Engineer: What is the target?

Analyst: It is molybdopterin converting factor subunit 1 from Halobacillus, and the sequence may cover just one domain of it.

Engineer: The target sequence is: MLNKILFFAELQEKIGKESVEIDVTGKTVKQVKELMDSEHGLVKVHDAMTAINEEFATSDMVIEKDDVVAFIPPVSGG

The starting design, a 90-residue minibinder, is: DDLEEEIEELKDVLEELEELLREVRKYKRLRALVRIYINWVEQIIRGIREGEMSEELREFRRKVKNDPKGFIAHVKNMIAESLKREEEEQ

This is the structural model for those sequences.
């Protein structure tokens, strides 16, 4: 059961991929970010905003089967 | 009142995003990116009307409210950079 995780902008450039497919069903958004950090060195993902199936997701939301997760760099405050 | 004025400004932001969505419709990844932003702004509007919003969505709302033109410019820059890469065939 693989979830598709999309990366945009600087996150895409840093990881060198536009997406990965990995089984993260049952993990929270926070746990997925920690996994992207540990497996891909994507430290900046901790600052990312998250969408699940194109809708806003909080850090404590749980990934379900077939969910598509997107990590988007935050809008800079300055 | 101030909340209704904010909702009207957010609808203007949505109109800008919908135009961007039309511009990138044939690019699947960019279409998804712009739809995500559209959905997020719509979630802000619903949150204002219902009086319920997560702290993380409130932070995004504040950034859009503080500088809506800057938010749109940010989205346009992300689109422009992505289109350049696809045209360079790397």
């Amino acid at each position: 059961m693989l979830n598709k995780i999309l990366f945009f902008a600087e996150l895409q450039e840093k990881i060198g991929k536009e997406s990965v497919e990995i089984d993260v069903t049952g993990k929270t958004v926070k746990q997925v970010k920690e996994l992207m950090d540990s497996e891909h060195g994507l430290v900046k993902v901790h600052d990312a905003m998250t969408a699940i199936n194109e809708e806003f997701a909080t850090s404590d939301m749980v990934i379900e089967k077939d969910d598509v997760v997107a990590f988007i760099p935050p809008v800079s405050g300055g | 009142d101030d909340l209704e004025e904010e909702i009207e400004e957010l609808k203007d932001v949505l109109e800008e995003l919908e135009e961007l969505l039309r511009e990138v419709r044939k690019y699947k990844r960019l279409r998804a990116l712009v739809r995500i932003y559209i959905n997020w702004v719509e979630q802000i509007i619903r949150g204002i009307r219902e009086g319920e919003m997560s702290e993380e969505l409130r932070e995004f709302r504040r950034k859009v409210k503080n500088d809506p033109k800057g938010f749109i410019a940010h989205v346009k820059n992300m689109i422009a950079e992505s289109l350049k890469r696809e045209e360079e065939e790397q």

Where does it sit?

Analyst: It lies across target strands carrying Phe8, Met49, Ala51 and Ile72, and reaches the loop holding Glu54 and Phe56, as well as Val75 near the chain's end. Gln12, Glu13 and Glu18 form a polar edge. Every structure and outcome here is computed, with no experimental check. Each round edits the template, meaning the best design so far, and is compared with it.

Engineer: What effect does L57H have on binding?

Analyst: Predicted binding suffers, so the template stays. Leu57, in the binder's third helix, rests against the target's Phe56. Histidine keeps that contact, so the contacts alone don't explain the drop. Its more polar ring may be a poorer partner for phenylalanine.

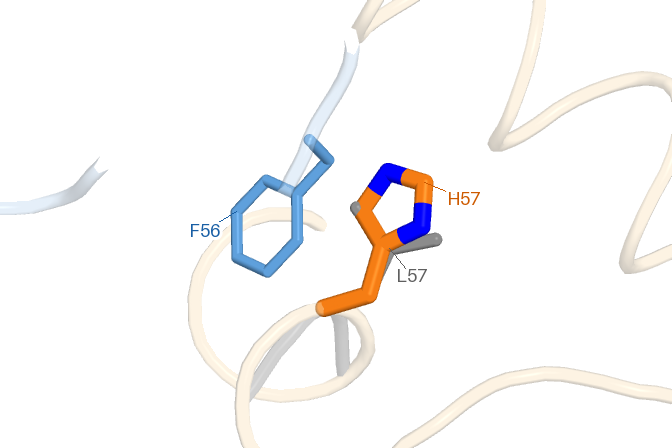
L57H beside target Phe56, with the old side chain in gray, the new one in orange and target residues in blue. Dashes in these pictures mark polar contacts in a single prediction; the description keeps to bonds found in a majority of the models.

Engineer: Is the Q43I version a better binder than the template?

Analyst: No, it is predicted to be poorer and is dropped. Gln43, in the binder's second helix, lies against target Phe56 and hydrogen-bonds to its backbone. Isoleucine cannot make that bond and only grazes the residue. Binder Tyr37 gains contact with target Ile72, but that apparently does not compensate.

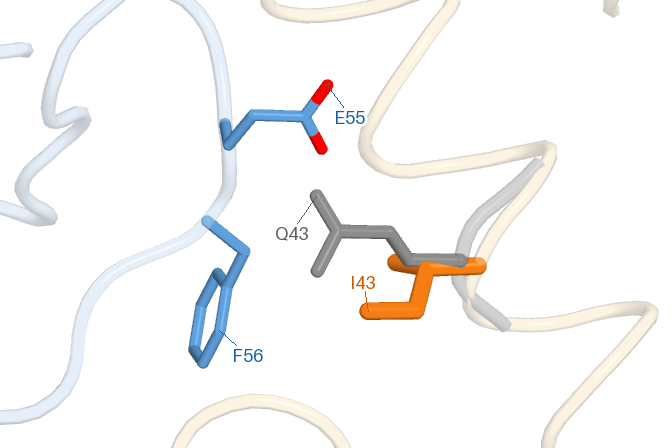
Q43I with target Glu55 and Phe56.

Engineer: Does the binder bind better with R85K?

Analyst: No, about the same in the prediction, so arginine stays. Arg85, in the binder's fourth helix, forms a salt bridge with target Glu13. Lysine keeps the positive charge but finds no lasting partner. That bridge seems to contribute little here, as is common when water competes for the charges.

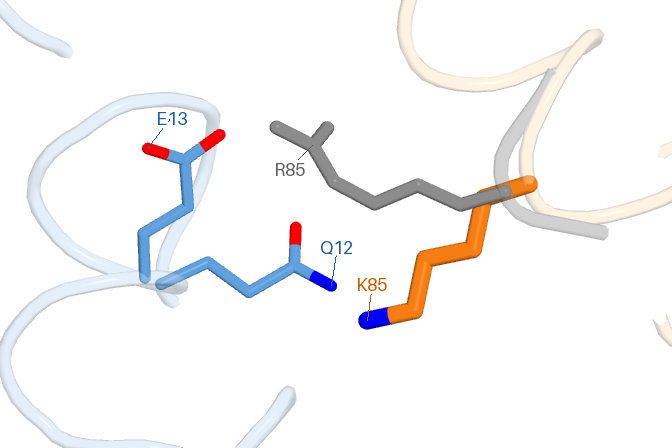
R85K with target Gln12 and Glu13.

Engineer: How does A32T affect binding?

Analyst: Predicted binding improves, and this becomes the template. Ala32, in the binder's second helix, only brushes target Glu54. Threonine adds a methyl and a hydroxyl, and comes lightly against target Leu6 and Phe8 as well. It may fill a little spare room, though such faint contacts make that explanation tentative.

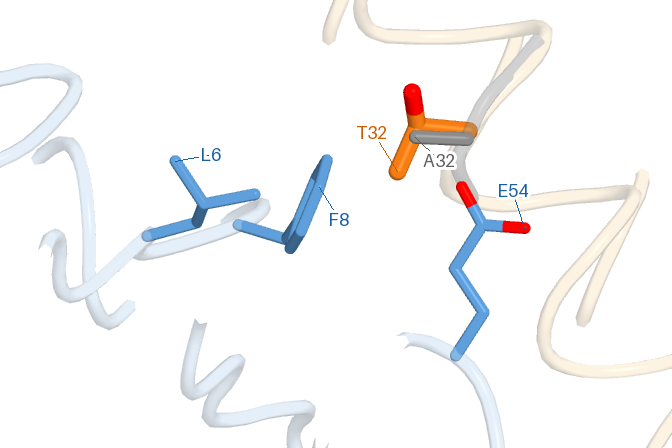
A32T with target Leu6, Phe8 and Glu54.

Engineer: Does H74F make a better binder than this template?

Analyst: No, they are predicted to be on par, and histidine stays. In the binder's fourth helix, either ring leans against target Val75. Phenylalanine is more hydrophobic, but it picks up no further partner, which may be why nothing is gained.

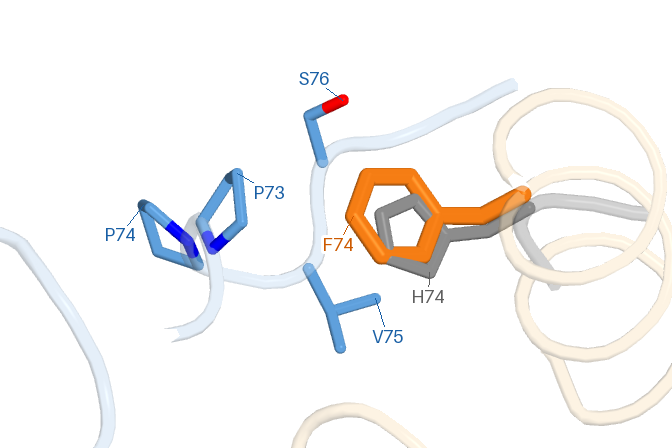
H74F with target Pro73, Pro74, Val75 and Ser76.

Engineer: Is binding stronger with L57D?

Analyst: No, it is predicted to be far weaker, so leucine stays. Aspartate is short and charged, and hardly reaches target Phe56. Binder Trp40 also loses target Thr50 and Ala51, and binder Arg29 loses its hydrogen bond to the backbone of target Glu18. Binder Thr32 gains a hydrogen bond to target Glu54, and binder Tyr37 meets target Met49. Changes this widespread suggest that the binder sits differently without the leucine.

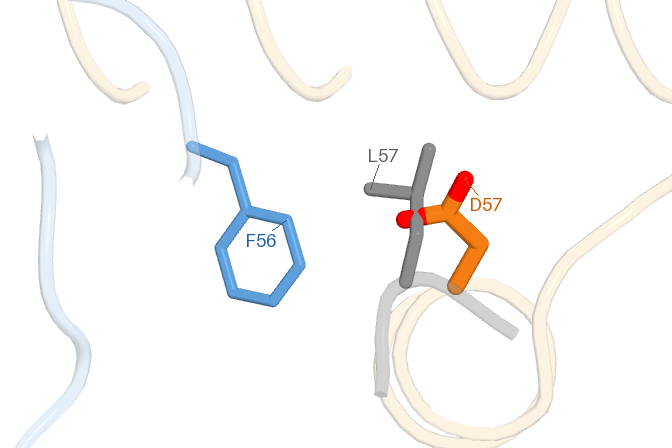
L57D next to target Phe56.

Engineer: What does W40V do to binding?

Analyst: Predicted binding is essentially unaltered, and the template keeps tryptophan. Trp40, in the binder's second helix, spreads over target Met49, Thr50, Ala51, Glu55, Phe56 and Ile72. The much smaller valine holds only Met49 and Phe56, while binder Tyr37 gains contact with Met49. Those remaining hydrophobic contacts may suffice. A broad footprint does not by itself make a residue indispensable.

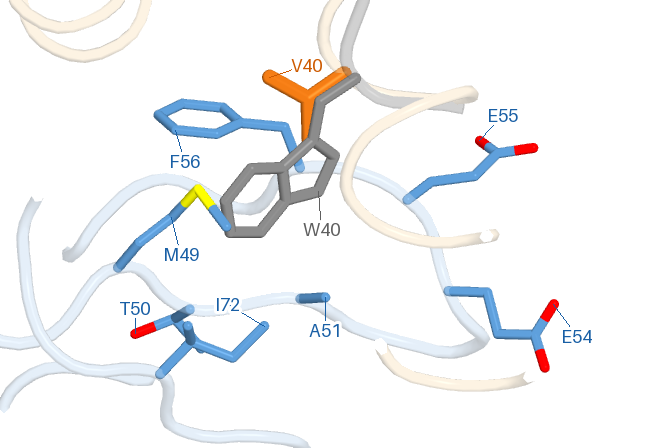
W40V with target Met49, Thr50, Ala51, Glu54, Glu55, Phe56 and Ile72.

Engineer: Is the Y37V version the better binder?

Analyst: No, the two are level in the prediction, so tyrosine stays. Tyr37, in the binder's second helix, just skims target Ile72 and Pro73, and valine makes no consistent contact. Meanwhile, binder His74 settles against target Pro73 and hydrogen-bonds to the backbone of Pro73 and Pro74. Either the tyrosine contributes little or these gains offset its loss.

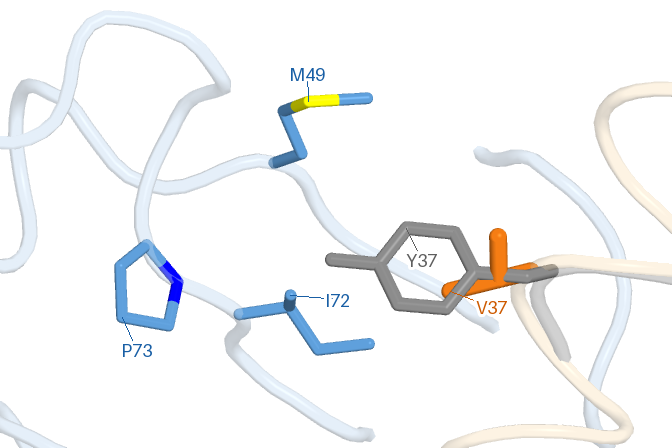
Y37V with target Met49, Ile72 and Pro73.

Engineer: Does L57T strengthen binding?

Analyst: No, predicted binding is much worse, and the edit is dropped. Threonine makes only glancing contact with target Phe56. Binder Trp40 loses target Thr50, Ala51 and Glu55, although binder Thr32 gains a hydrogen bond to target Glu54. Threonine is uncharged, so charge alone is unlikely to be the trouble at this position. Lost reach and hydrophobic bulk fit better.

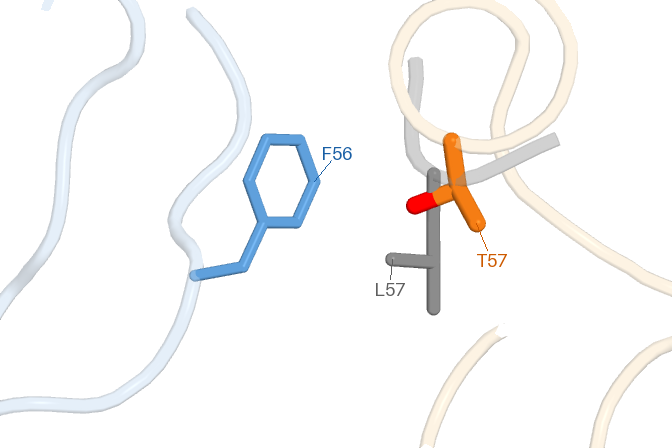
L57T next to target Phe56.

Engineer: What is the effect of L57S?

Analyst: Predicted binding suffers heavily, so leucine remains. Serine has no stable contact with the target, and binder Trp40 loses target Thr50 and Glu55. Histidine, which still reaches target Phe56, costs less than the short polar residues do. Since W40V gives up these tryptophan contacts without a penalty, their loss is probably a symptom. Leucine may both cover Phe56 and support the binder's own helices.

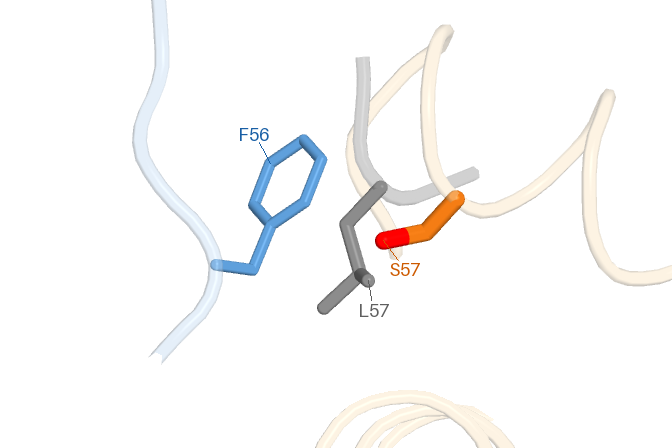
L57S next to target Phe56.

Engineer: Is the binder with K63L better than the template?

Analyst: No, they are predicted to be comparable, and lysine stays. Lys63, in the binder's third helix, lies along target Val75, while the shorter leucine only brushes it. Neither the charge nor close contact seems necessary here.

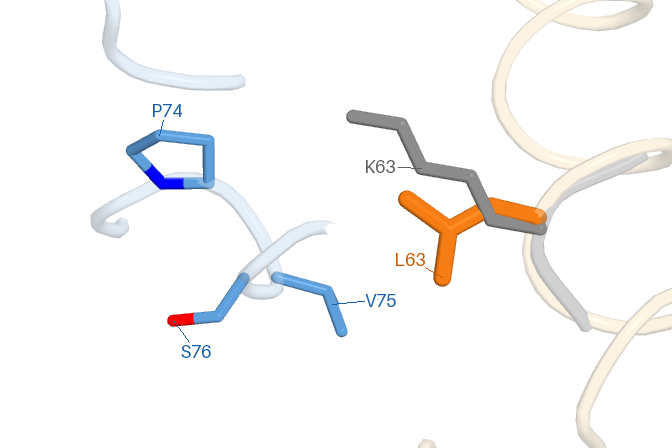
K63L with target Pro74, Val75 and Ser76.

Engineer: Does it bind better with F71M?

Analyst: No, about the same as modelled, so phenylalanine stays. Phe71, in the binder's fourth helix, sits against target Val75, a contact that flexible methionine does not hold. Binder Trp40 also loses target Thr50. In exchange, binder Tyr37 meets target Ile72, and binder His74 touches target Pro74 and hydrogen-bonds to the backbone of target Pro73. This region seems to allow several similarly good arrangements.

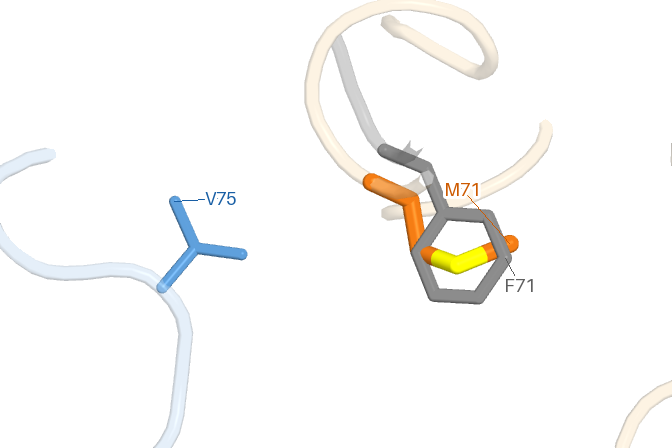
F71M next to target Val75.

Engineer: How does S82E affect binding?

Analyst: Predicted binding improves, so the template now carries it along with A32T. Ser82, in the binder's fourth helix, has no regular partner on the target. Glutamate lands near target Glu18, and binder Glu81 comes near target Glu13, both pairings that would normally repel. Binder Arg85 does gain a hydrogen bond to target Gln12. That bond may help, as may glutamate's greater tendency to form helices, but the contacts don't fully explain the gain.

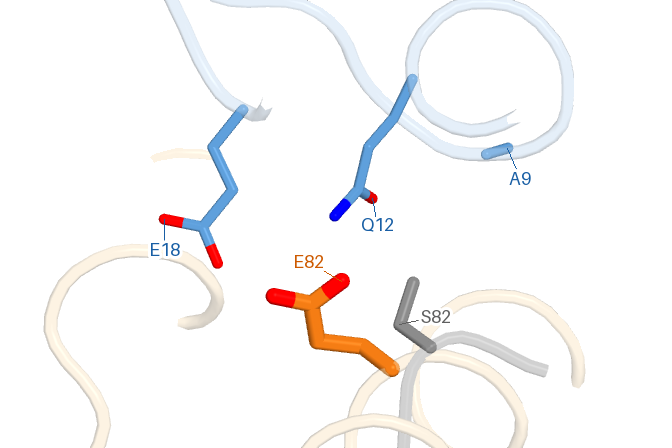
S82E with target Ala9, Gln12 and Glu18.

Engineer: Is the D1N version a better binder than that?

Analyst: No, the prediction puts them on par, and aspartate stays. The edit removes a negative charge from the loop at the binder's very start, where neither side chain engages the target.

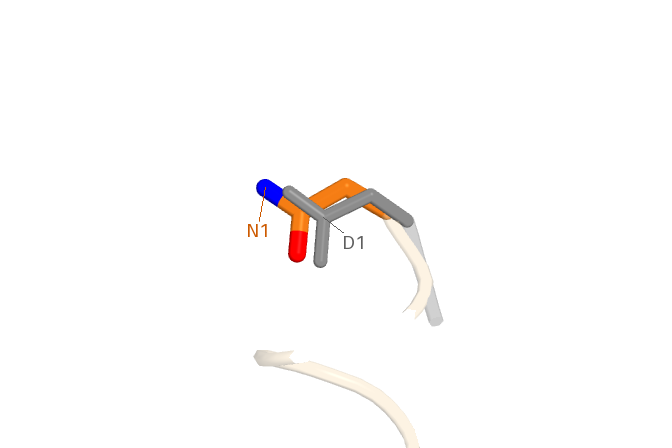
D1N, with no target residue close enough to be drawn.

Engineer: Does L33P improve binding?

Analyst: No, predicted binding is far worse, and leucine is kept. Leu33, in the binder's second helix, nestles against target Phe8 and Ile72. Proline keeps Phe8 but loses Ile72. Binder Thr32 presses closer to target Phe8, and binder Arg85 loses its hydrogen bond to target Gln12. Proline lacks the backbone hydrogen needed for helical bonding, so it may distort this central helix. The round cannot separate that effect from the lost hydrophobic contact.

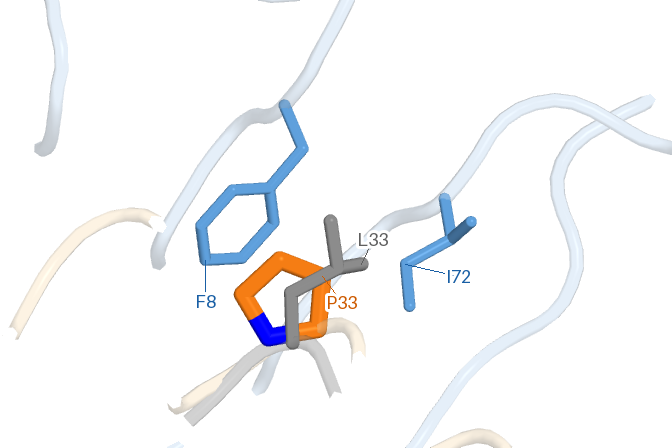
L33P with target Phe8 and Ile72.

Engineer: What does F60L do to binding?

Analyst: Predicted binding is about unchanged, so phenylalanine stays. Phe60, in the binder's third helix, touches target Met49 and Val75. Leucine contacts target Phe56 instead, and binder Trp40 loses target Thr50. Trading one hydrophobic contact for another appears to come out even.

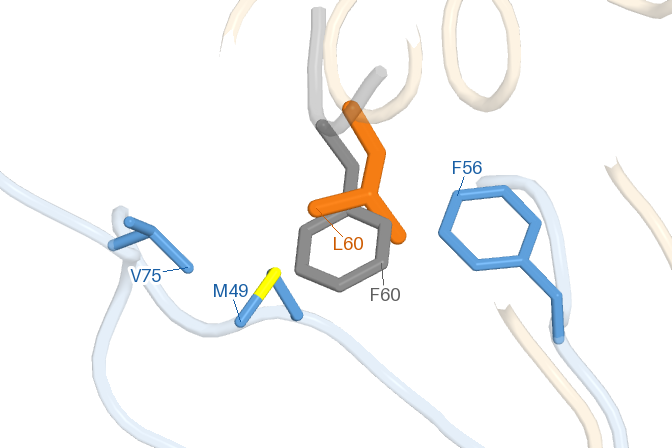
F60L with target Met49, Phe56 and Val75.

Engineer: Is the E89K version a better binder than the template?

Analyst: No, they are predicted to be on par, and glutamate stays. Glu89, at the end of the binder's fourth helix, has no persistent target contact. Lysine reverses the charge and forms a salt bridge with target Glu18. As with R85K, a bridge along this edge seems to count for little.

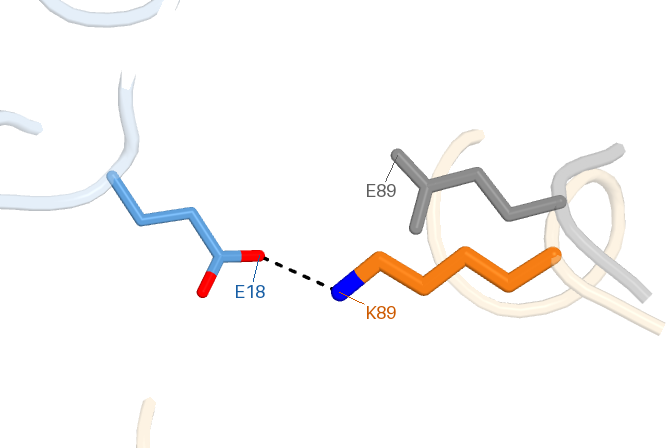
E89K next to target Glu18.

Engineer: Which design is best overall?

Analyst: The one carrying A32T/S82E. It is predicted to bind better than the start, and its interface is modelled with confidence. Its sequence is: DDLEEEIEELKDVLEELEELLREVRKYKRLRTLVRIYINWVEQIIRGIREGEMSEELREFRRKVKNDPKGFIAHVKNMIAEELKREEEEQ

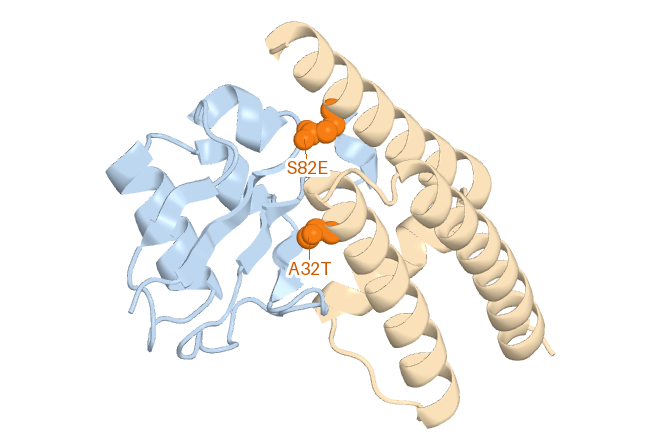
The whole final complex, with the target in pale blue, the binder in pale orange and the side chains that differ from the start as orange spheres.

Engineer: What does this target want from a binder?

Analyst: The predictions favor a well-formed second helix laid over the target's hydrophobic strands, with close attention to target Phe56. On the binder, they favor leucine at 57 against that ring, glutamine at 43 bonding to its backbone, and leucine at 33 against target Phe8 and Ile72. They also prefer threonine to alanine at 32 and glutamate to serine at 82, for less certain reasons.

Binder Arg29, Arg35, Ile36, Asn39 and Glu56 also make up the modelled interface. The arginines pair with target Glu18 and Glu54, the isoleucine covers target Ala51 and Ile72, and the other two hydrogen-bond to the target's backbone. No round edits them, so their needs are untested.

Binder positions 40 and 60 accept the smaller hydrophobic residues tried, and 37, 63, 71 and 74 each tolerate a substitution, though only one at a time is tested. Removing the salt bridge at 85 or adding one at 89 makes little predicted difference. What the predictions disfavor is a polar residue at 57, especially a short one, isoleucine in place of the hydrogen-bonding glutamine at 43, and proline within the helix at 33.